# Designing a minibinder for a bacterial redoxin domain-containing protein

The target is a redoxin domain-containing protein from bacteria.

Target sequence: MTERKVIPTGRKVKDFRLKDQDGEDFRLAAYRGNRILLSFHPLAWTPVCALQMKDLEKKYRTFQKFNTLAVGLSVDSVPCKAAWAKSMKLRHTRILADFWPHGGVAKSLGILRPEGFSERANILLDETGNVVFTKVYLIRQVPDLSEILAVLGA

Starting binder sequence: EEPSPEEIAEGKKIYAKYAKKLAKAKTPEDWAKLYVEFELEAANNVFGLIKGHSLFYRVLKRDFGIDV

This is the structural model for those sequences.
């Protein structure tokens, strides 16, 4: 059994509060009743992370259709998220700053790397906050959202 | 939108400061601490944020073999 282990399906994710790119609070427990996609990436301002976040944005309407909120997460600060979201022209997708305590949410989910940034990972929660899909990707792999949509019923 | 000369000058100072600090970083924990400090210091300087991220990623690859 390893010390670092991504949260498995069937587990309930502990509540957390993080700020998004606009400085607005996101409290996980406030969204019970929705499915939640927690889409983690290592760091802002890299091509793979940008593609990952833009893919979430492209699928916004589809996520809405399946009662799903998709949010991006990484250890980058709110000011970094603000500038980066603007550069990617994100209109609907919130990107959450897991900045302080540094990587605290990623750590609680078993995906904080020793270098102090998160794995690239998708963790899908049902309407009660239980994990129904969890996958860690290679650092340079753009996640294929079709696997998430299949779980949602598309 | 073009950064002001003042923003560029400050961004370059931040870059140089963290280049020096990163040269002394020996562990992933050292890198992570400096990353947090950098993000806070460059919070209001988009030029500095972009250039500093490039620096931090170059060091991450050089010192720890991680290409993000």
């Amino acid at each position: 059994m390893t010390e670092r282990k991504v949260i498995p399906t069937g587990r309930k994710v502990k509540d957390f509060r993080l700020k998004d790119q606009d400085g607005e609070d996101f409290r996980l427990a406030a969204y019970r009743g929705n499915r939640i996609l927690l889409s983690f990436h290592p760091l802002a301002w890299t091509p793979v992370c940008a593609l990952q976040m833009k893919d979430l944005e492209k699928k916004y309407r589809t996520f809405q259709k399946f009662n799903t909120l998709a949010v991006g997460l990484s250890v980058d600060s709110v000011p970094c998220k603000a500038a980066w979201a603007k550069s990617m022209k994100l209109r609907h997708t919130r990107i959450l700053a897991d900045f302080w305590p540094h990587g605290g949410v990623a750590k609680s989910l078993g995906i904080l790397r020793p270098e102090g940034f998160s794995e690239r990972a998708n963790i899908l929660l049902d309407e009660t906050g239980n994990v129904v899909f969890t996958k860690v990707y290679l650092i340079r792999q753009v996640p294929d959202l079709s696997e998430i949509l299949a779980v949602l019923g598309a | 939108e073009e950064p002001s000369p003042e923003e560029i000058a400050e961004g370059k100072k931040i870059y140089a400061k963290y280049a020096k600090k990163l040269a002394k970083a020996k562990t992933p924990e050292d890198w992570a601490k400096l990353y947090v400090e950098f993000e806070l210091e460059a919070a209001n300087n988009v030029f500095g944020l972009i250039k500093g991220h490039s620096l931090f990623y170059r060091v991450l690859k050089r010192d720890f073999g991680i290409d993000v």

All structures and outcomes here are computed by a model, so they are plausible predictions that no measurement has confirmed.

1. In the starting binder, which is the first baseline, E1 grazes target K86 and loop residue A43 rests on target P79. What does E1I+A43L do? It makes the design far less likely to bind, by the model, and is dropped. No reliable bound arrangement emerges. Leucine may be too bulky beside target P79, but the effects of the two edits cannot be separated.

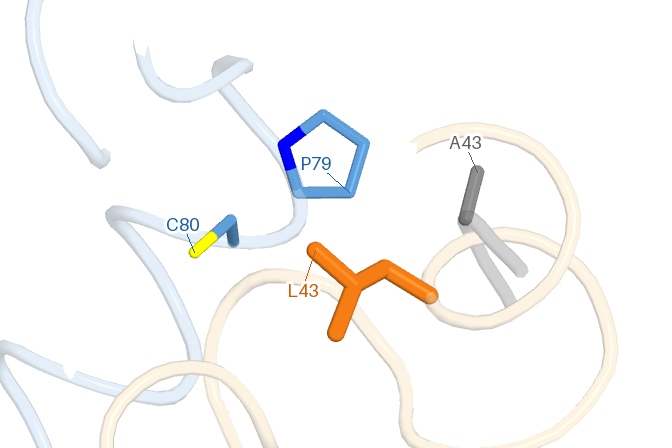
A43L, laid onto the earlier design's pose near target P79 and C80, with the old side chain gray, the new one orange and target residues blue. Throughout, dashed lines are the polar contacts of just the one model drawn; the text follows the consensus of the predictions, so the two can differ.

2. On binder helix 3, V46 touches target A83, I50 meets target W45, and Y57 lies against target L43 and T46 while hydrogen-bonding to the target's A44 backbone. How does V46A+I50M+Y57R fare? It is expected to enhance affinity and becomes the baseline. A46 hardly reaches target A83, M50 stays on target W45, and R57 settles on target P47, near the like charge of target R140. The helix may fit better, though this design alone cannot credit any one edit.

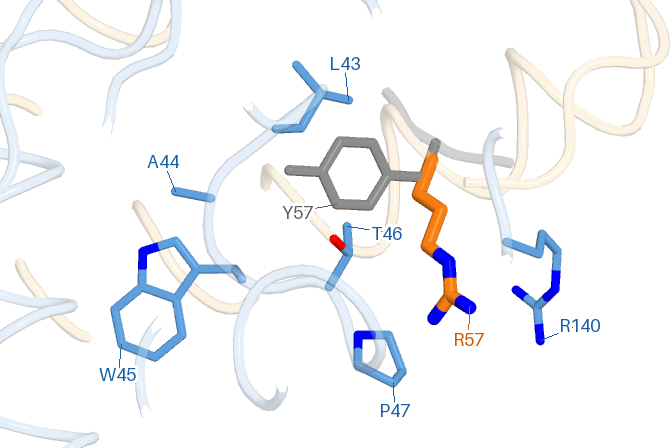
Y57R among target L43, A44, W45, T46, P47 and R140.

3. Binder loop residue N44 has no lasting target contact, and terminal V68 touches target F117 and I139. What follows from N44G+V68I? The pair is predicted to be helpful and is carried forward. G44 brushes target P79, while I68 contacts target P42, L43, T46 and I139. The larger side chain may fill this mostly nonpolar patch better, or glycine may ease the turn between helices.

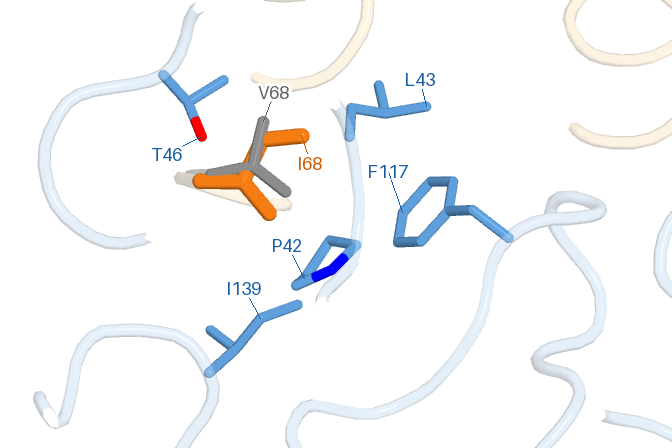
V68I with target P42, L43, T46, F117 and I139.

4. Binder A46 only skims target A83, and D67 in the binder's tail forms a salt bridge with target R140. How does A46I+D67E compare? It is expected to reduce affinity sharply, so the baseline stands. I46 presses on target A83, E67 keeps the salt bridge, and binder R57 shifts from target P47 to T46. Added bulk at position 46 may displace the helix, although the longer acid could also contribute.

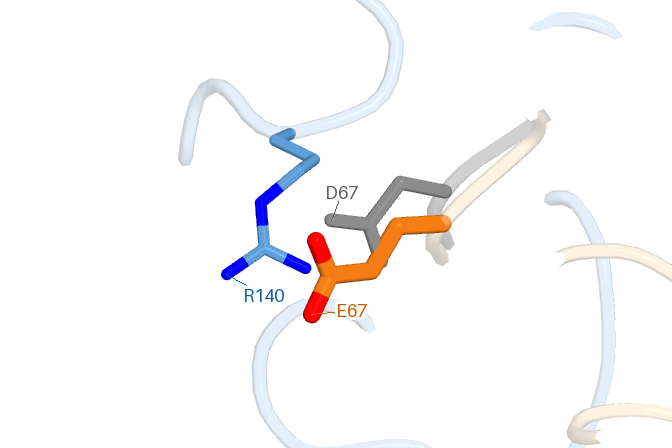
D67E beside target R140.

5. Binder R57 leans on target P47. What happens when R57Y alone restores the starting residue? By the model, the design is much less likely to bind, and arginine stays. Tyrosine touches target L43, A44, W45 and T46 and regains its hydrogen bond to the A44 backbone, while binder Y35 loses target H102 and binder E39 loses target F99. Accommodating the ring may disturb helix 2, offsetting the richer local contacts.

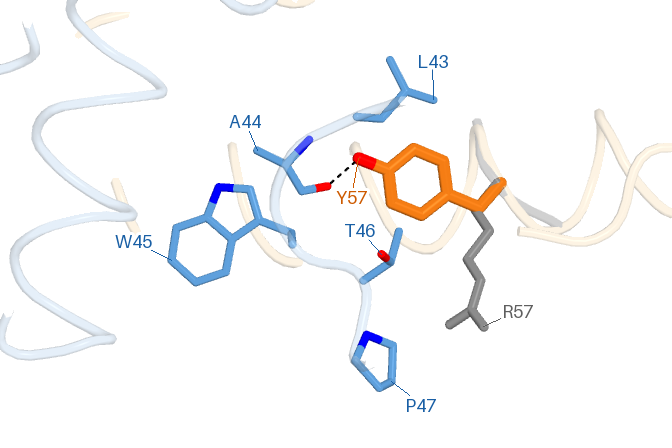
R57Y with target L43, A44, W45, T46 and P47.

6. What does A46M do to binder helix 3, where alanine lies just within reach of target A83? This edit is predicted to be very harmful and is not kept. Methionine makes contact with target W45 and A83. Together with design 4, this suggests that position 46 needs a small side chain, perhaps so that the helix can sit close to the target.

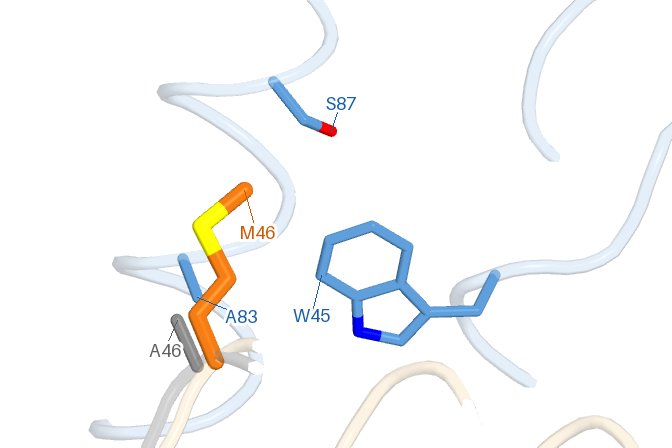
A46M near target W45, A83 and S87.

7. L49, on binder helix 3, covers target P79 and C80. What is the effect of L49A? A large reduction in affinity is expected, so leucine remains. Alanine reaches neither residue and only grazes target W45, and binder Y35 also loses target H102. Leucine probably buries nonpolar surface around the proline and cysteine that a methyl group leaves uncovered.

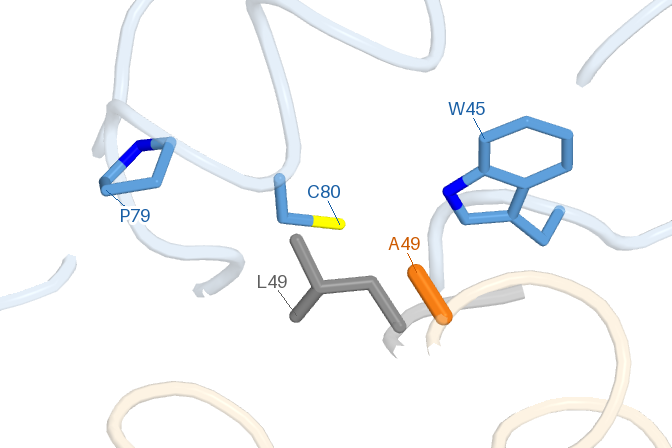
L49A with target W45, P79 and C80.

8. Binder E1 forms a salt bridge with target K86. On binder helix 2, E39 hydrogen-bonds to target S77 and touches target C80 and F99, close to the acidic target D76, while L40 also meets F99. How does E1D+E39D+L40K fare? The combination is predicted to be harmful and is set aside. D1 keeps the bridge, D39 holds target S77 and F99 but loses C80, and K40 still touches target F99. The shorter acid at 39 or the new charge beside a phenyl ring may be responsible, but neither is isolated.

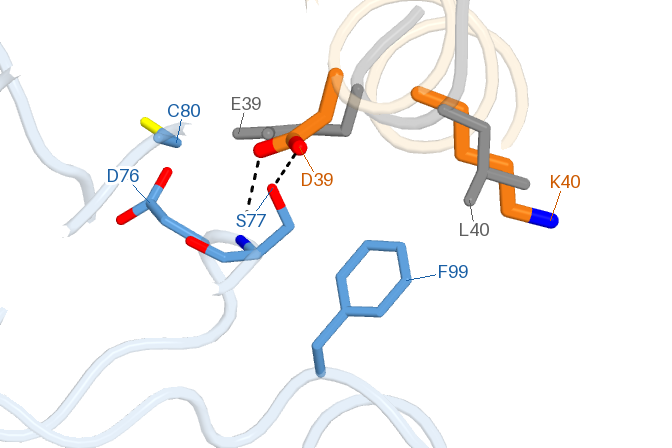
E39D+L40K with target D76, S77, C80 and F99.

9. At the binder's N-terminus, E1 pairs with the positive charge of target K86. What does E1S do? The model makes this design less likely to bind, and the baseline keeps glutamate. Serine has only a glancing contact with the lysine. The missing salt bridge is a plausible cause in this baseline, since the other contacts hold.

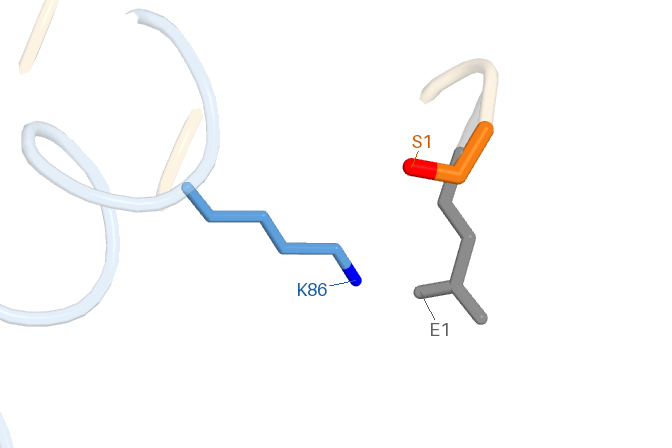
E1S beside target K86.

10. H53, on binder helix 3, lies against target W45 and C80 and hydrogen-bonds to target D76. What comes of H53K? It is expected to reduce affinity greatly and is rejected. Lysine keeps those partners and forms a salt bridge with D76, while binder I68 loses target T46. The contacts do not readily explain so large an effect. Perhaps stripping water from a charged amine costs more than the bridge repays.

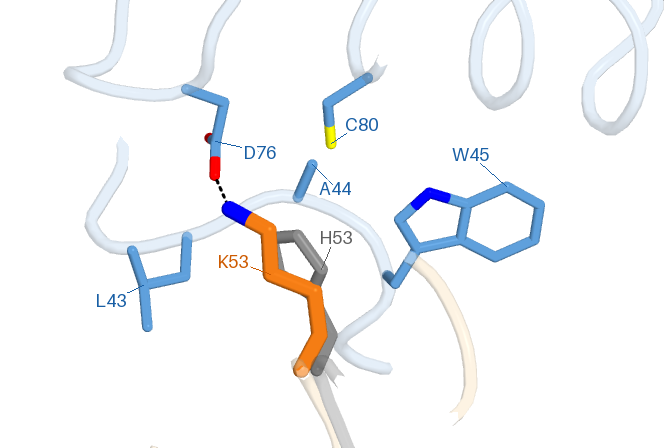
H53K among target L43, A44, W45, D76 and C80.

11. Binder E29, on helix 2, brushes target P114, and binder R57 rests on target P47. How does E29D+R57K, which preserves both charges, compare? It is predicted to be strongly harmful, leaving the baseline unchanged. D29 still brushes target P114, but K57 scarcely reaches target T46 and P47. Arginine's broad, flat end may supply a contact that lysine cannot, though a role for E29D is not excluded.

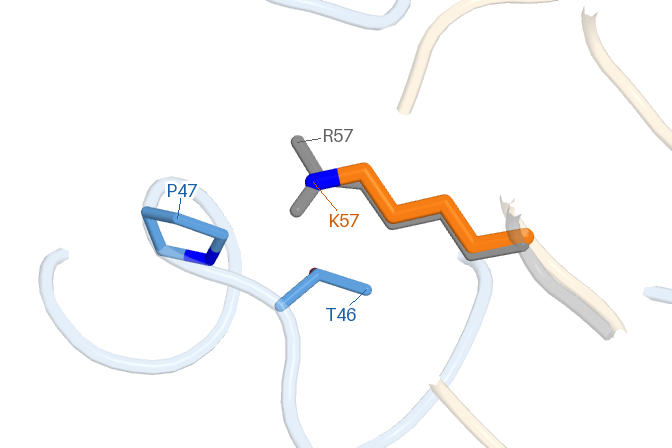
R57K with target T46 and P47.

12. L40, on binder helix 2, sits against the ring of target F99. What does L40Y bring? Binding becomes far less likely, by the model, so leucine is retained. Tyrosine also touches F99, and the contacts offer no clear explanation. Its larger, stiffer side chain and polar hydroxyl may suit the site less well.

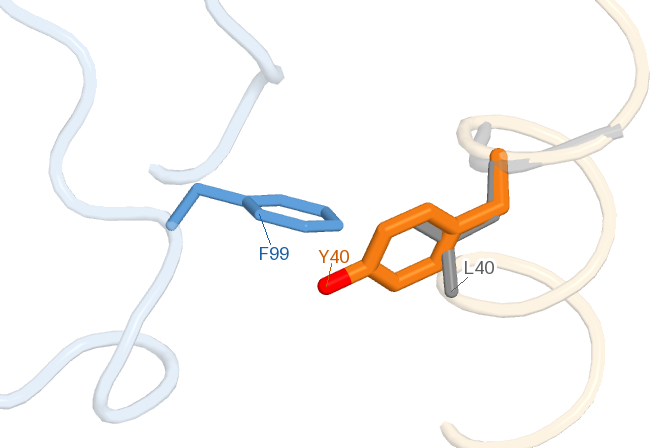
L40Y beside target F99.

13. W31, on binder helix 2, contacts target L43 and F117. How does W31M fare? It is predicted to be very helpful and joins the baseline. Methionine itself merely grazes target E115. However, binder A32 gains a backbone-to-backbone hydrogen bond with E115, binder P28 meets target P114, and binder Y35 reaches target V75. Removing the bulky indole probably lets helix 2 settle closer. The gain comes even though binder E1 loses its bridge to target K86 and binder E39 leaves target C80.

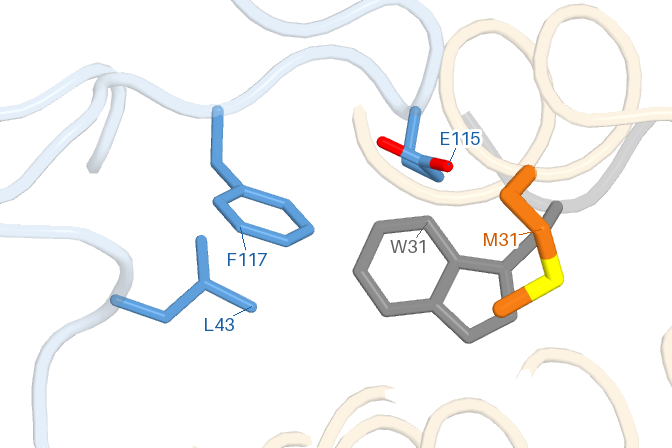
W31M with target L43, E115 and F117.

14. Early in binder helix 2, P28 lies on target P114 and E115. What is the effect of P28R? The edit is predicted to be harmless but brings no gain, and it is not adopted. Arginine retains both partners and adds a salt bridge to E115. It also approaches the positive target R113, and binder I66 loses target F117, so benefits and costs may cancel.

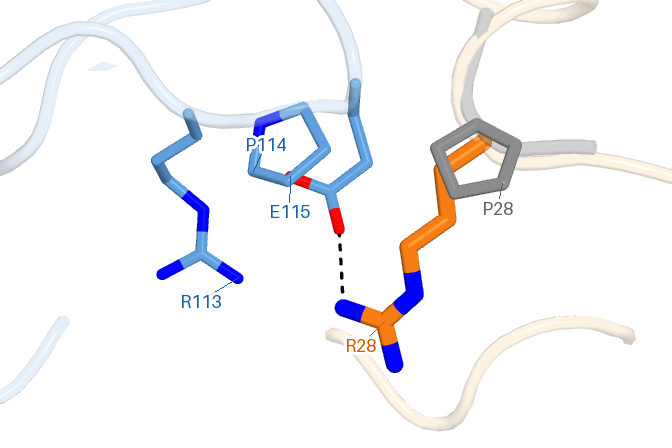
P28R with target R113, P114 and E115.

15. Binder E29 lightly touches target P114, and V36, further along helix 2, nestles against target F99 and H102. What does E29Q+V36N do? It is expected to reduce affinity, and neither edit is kept. Q29 remains peripheral, while N36 touches target F99 and hydrogen-bonds to target H102. Binder Y35 loses that histidine, and binder E39 loses its bond to the target's S77 backbone. A polar group may be a poor substitute for valine, although two edits are involved.

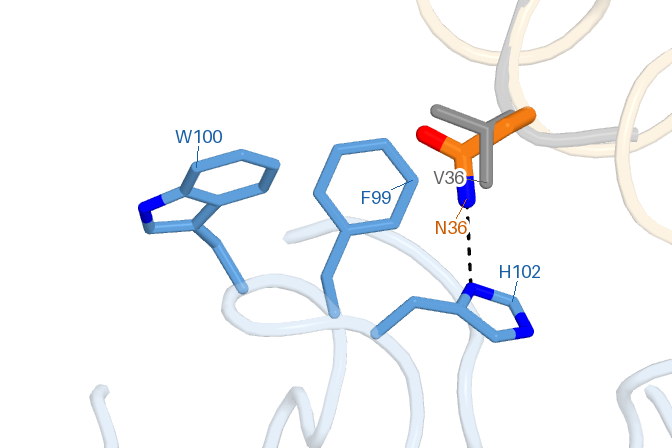
V36N near target F99, W100 and H102.

16. With binder V36 again against target F99 and H102, what does V36D do alone? By the model, the design is far less likely to bind, so valine stays. Aspartate hydrogen-bonds to target H102 but gives up F99, and binder Y35 loses close contact with target D76 and H102. As in design 15, a hydrogen bond seems unable to replace nonpolar contact, and burying a charge probably adds to the cost.

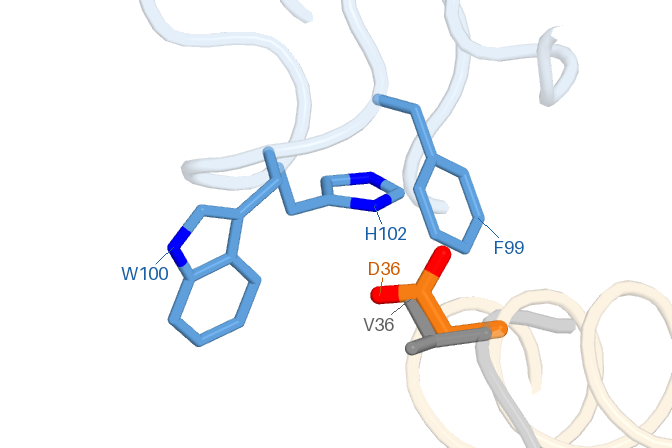
V36D near target F99, W100 and H102.

17. Binder A32 shares a backbone hydrogen bond with target E115, binder E39 bonds to target S77 near D76, and binder H53 bonds to that aspartate while touching target A44 and W45. How does A32Q+E39K+H53L fare? The set is predicted to be severely harmful and is discarded. The model cannot place the binder reliably, so no new contacts can be read. Disrupted hydrogen bonding around target D76 and S77 is a possible cause, with no single edit to blame.

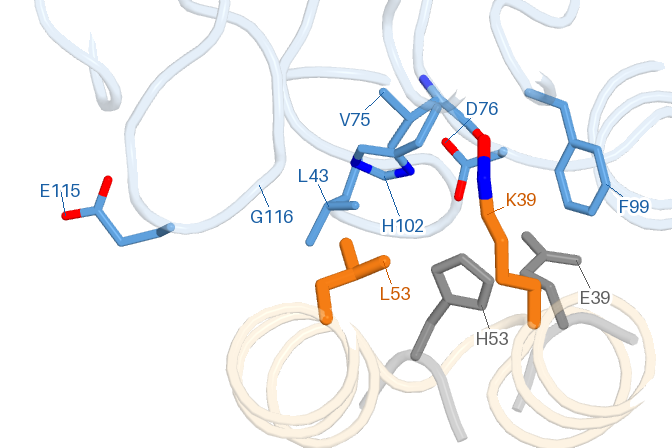
E39K+H53L with target L43, V75, D76, F99, H102, E115 and G116.

18. Binder A46 skims target A83, binder R57 meets target P47, and I66 in the binder's tail touches target E115 and F117. What follows from A46I+R57M+I66F? Affinity is expected to be greatly reduced, and the baseline holds. The binder takes a different pose, with I46 on target P47, M57 on target H102 and G116, and F66 on target W100. The edits together appear to undermine the earlier fit, consistent with other designs that alter A46 or R57.

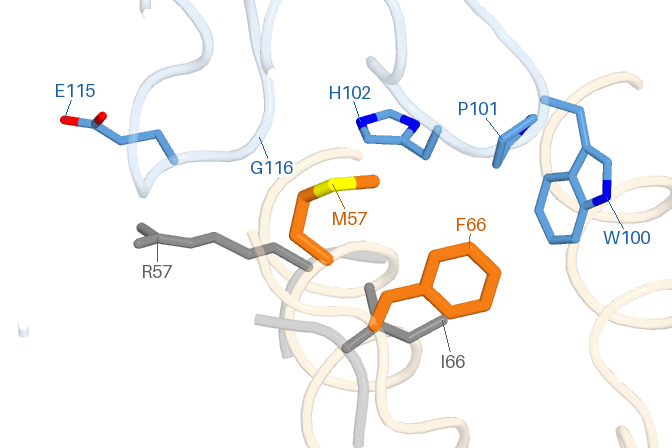
R57M+I66F, with the old binder laid onto the new pose, near target W100, P101, H102, E115 and G116.

19. In the binder's tail, D67 lies against target R140 and forms a salt bridge with it. What does D67N do? The design is about as likely to bind as the baseline, by the model, and aspartate is kept. Asparagine maintains the contact without the bridge. The charge pair therefore seems to contribute little, perhaps because water competes for it.

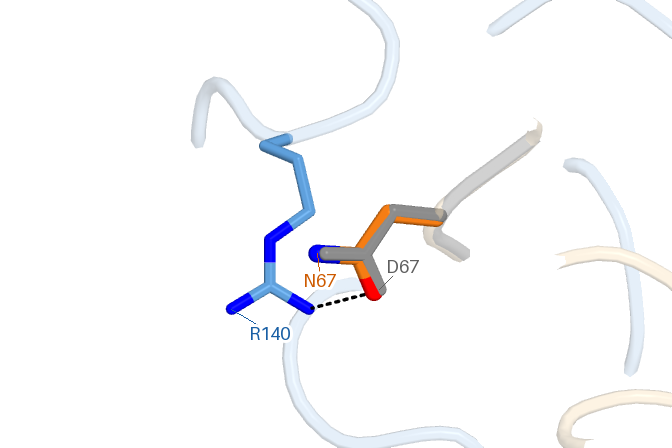
D67N beside target R140.

The best design overall is design 13, which carries W31M+N44G+V46A+I50M+Y57R+V68I. By the model, it is far more likely to bind than the starting binder, and its interface is predicted with confidence.

Final binder sequence: EEPSPEEIAEGKKIYAKYAKKLAKAKTPEDMAKLYVEFELEAAGNAFGLMKGHSLFRRVLKRDFGIDI

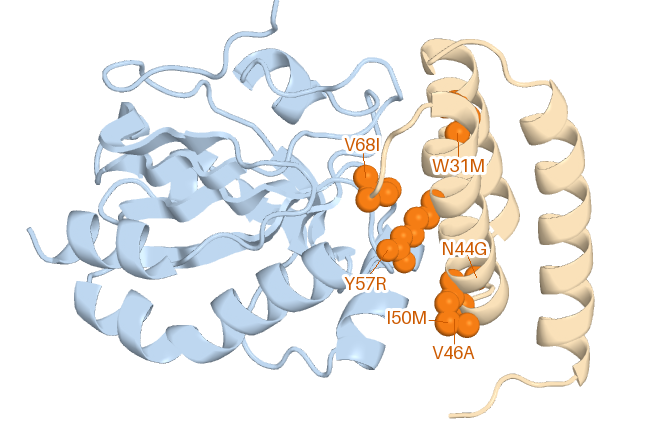
The whole final complex, with the target pale blue, the binder pale orange and the side chains that differ from the start as orange spheres.

On binder helix 2, the predictions favor methionine over tryptophan at 31, apparently so that the A32 backbone can reach target E115. They favor aliphatic V36 and L40 against target F99, and retain Y35 and E39 as hydrogen-bond partners for target D76 and S77. On helix 3, they favor a small residue at 46, leucine at 49 over target P79 and C80, histidine at 53 by target W45 and D76, and arginine at 57 on target P47. Binder M50 covers target W45, while binder L60, I66 and I68 supply nonpolar surface around target F117. Binder G44, M50 and I68 are supported only as parts of combined edits.

The predictions argue against bulk at binder position 46 and possibly 43, polar residues at 36, tyrosine at 40 or 57, alanine at 49, and lysine at 53 and probably 57. Salt bridges from binder positions 28 and 67 make little difference, and the one from position 1 can be given up for gains elsewhere. Overall, the model favors side chains sized to let both helices sit snugly on the target over those that simply add contacts or charge pairs.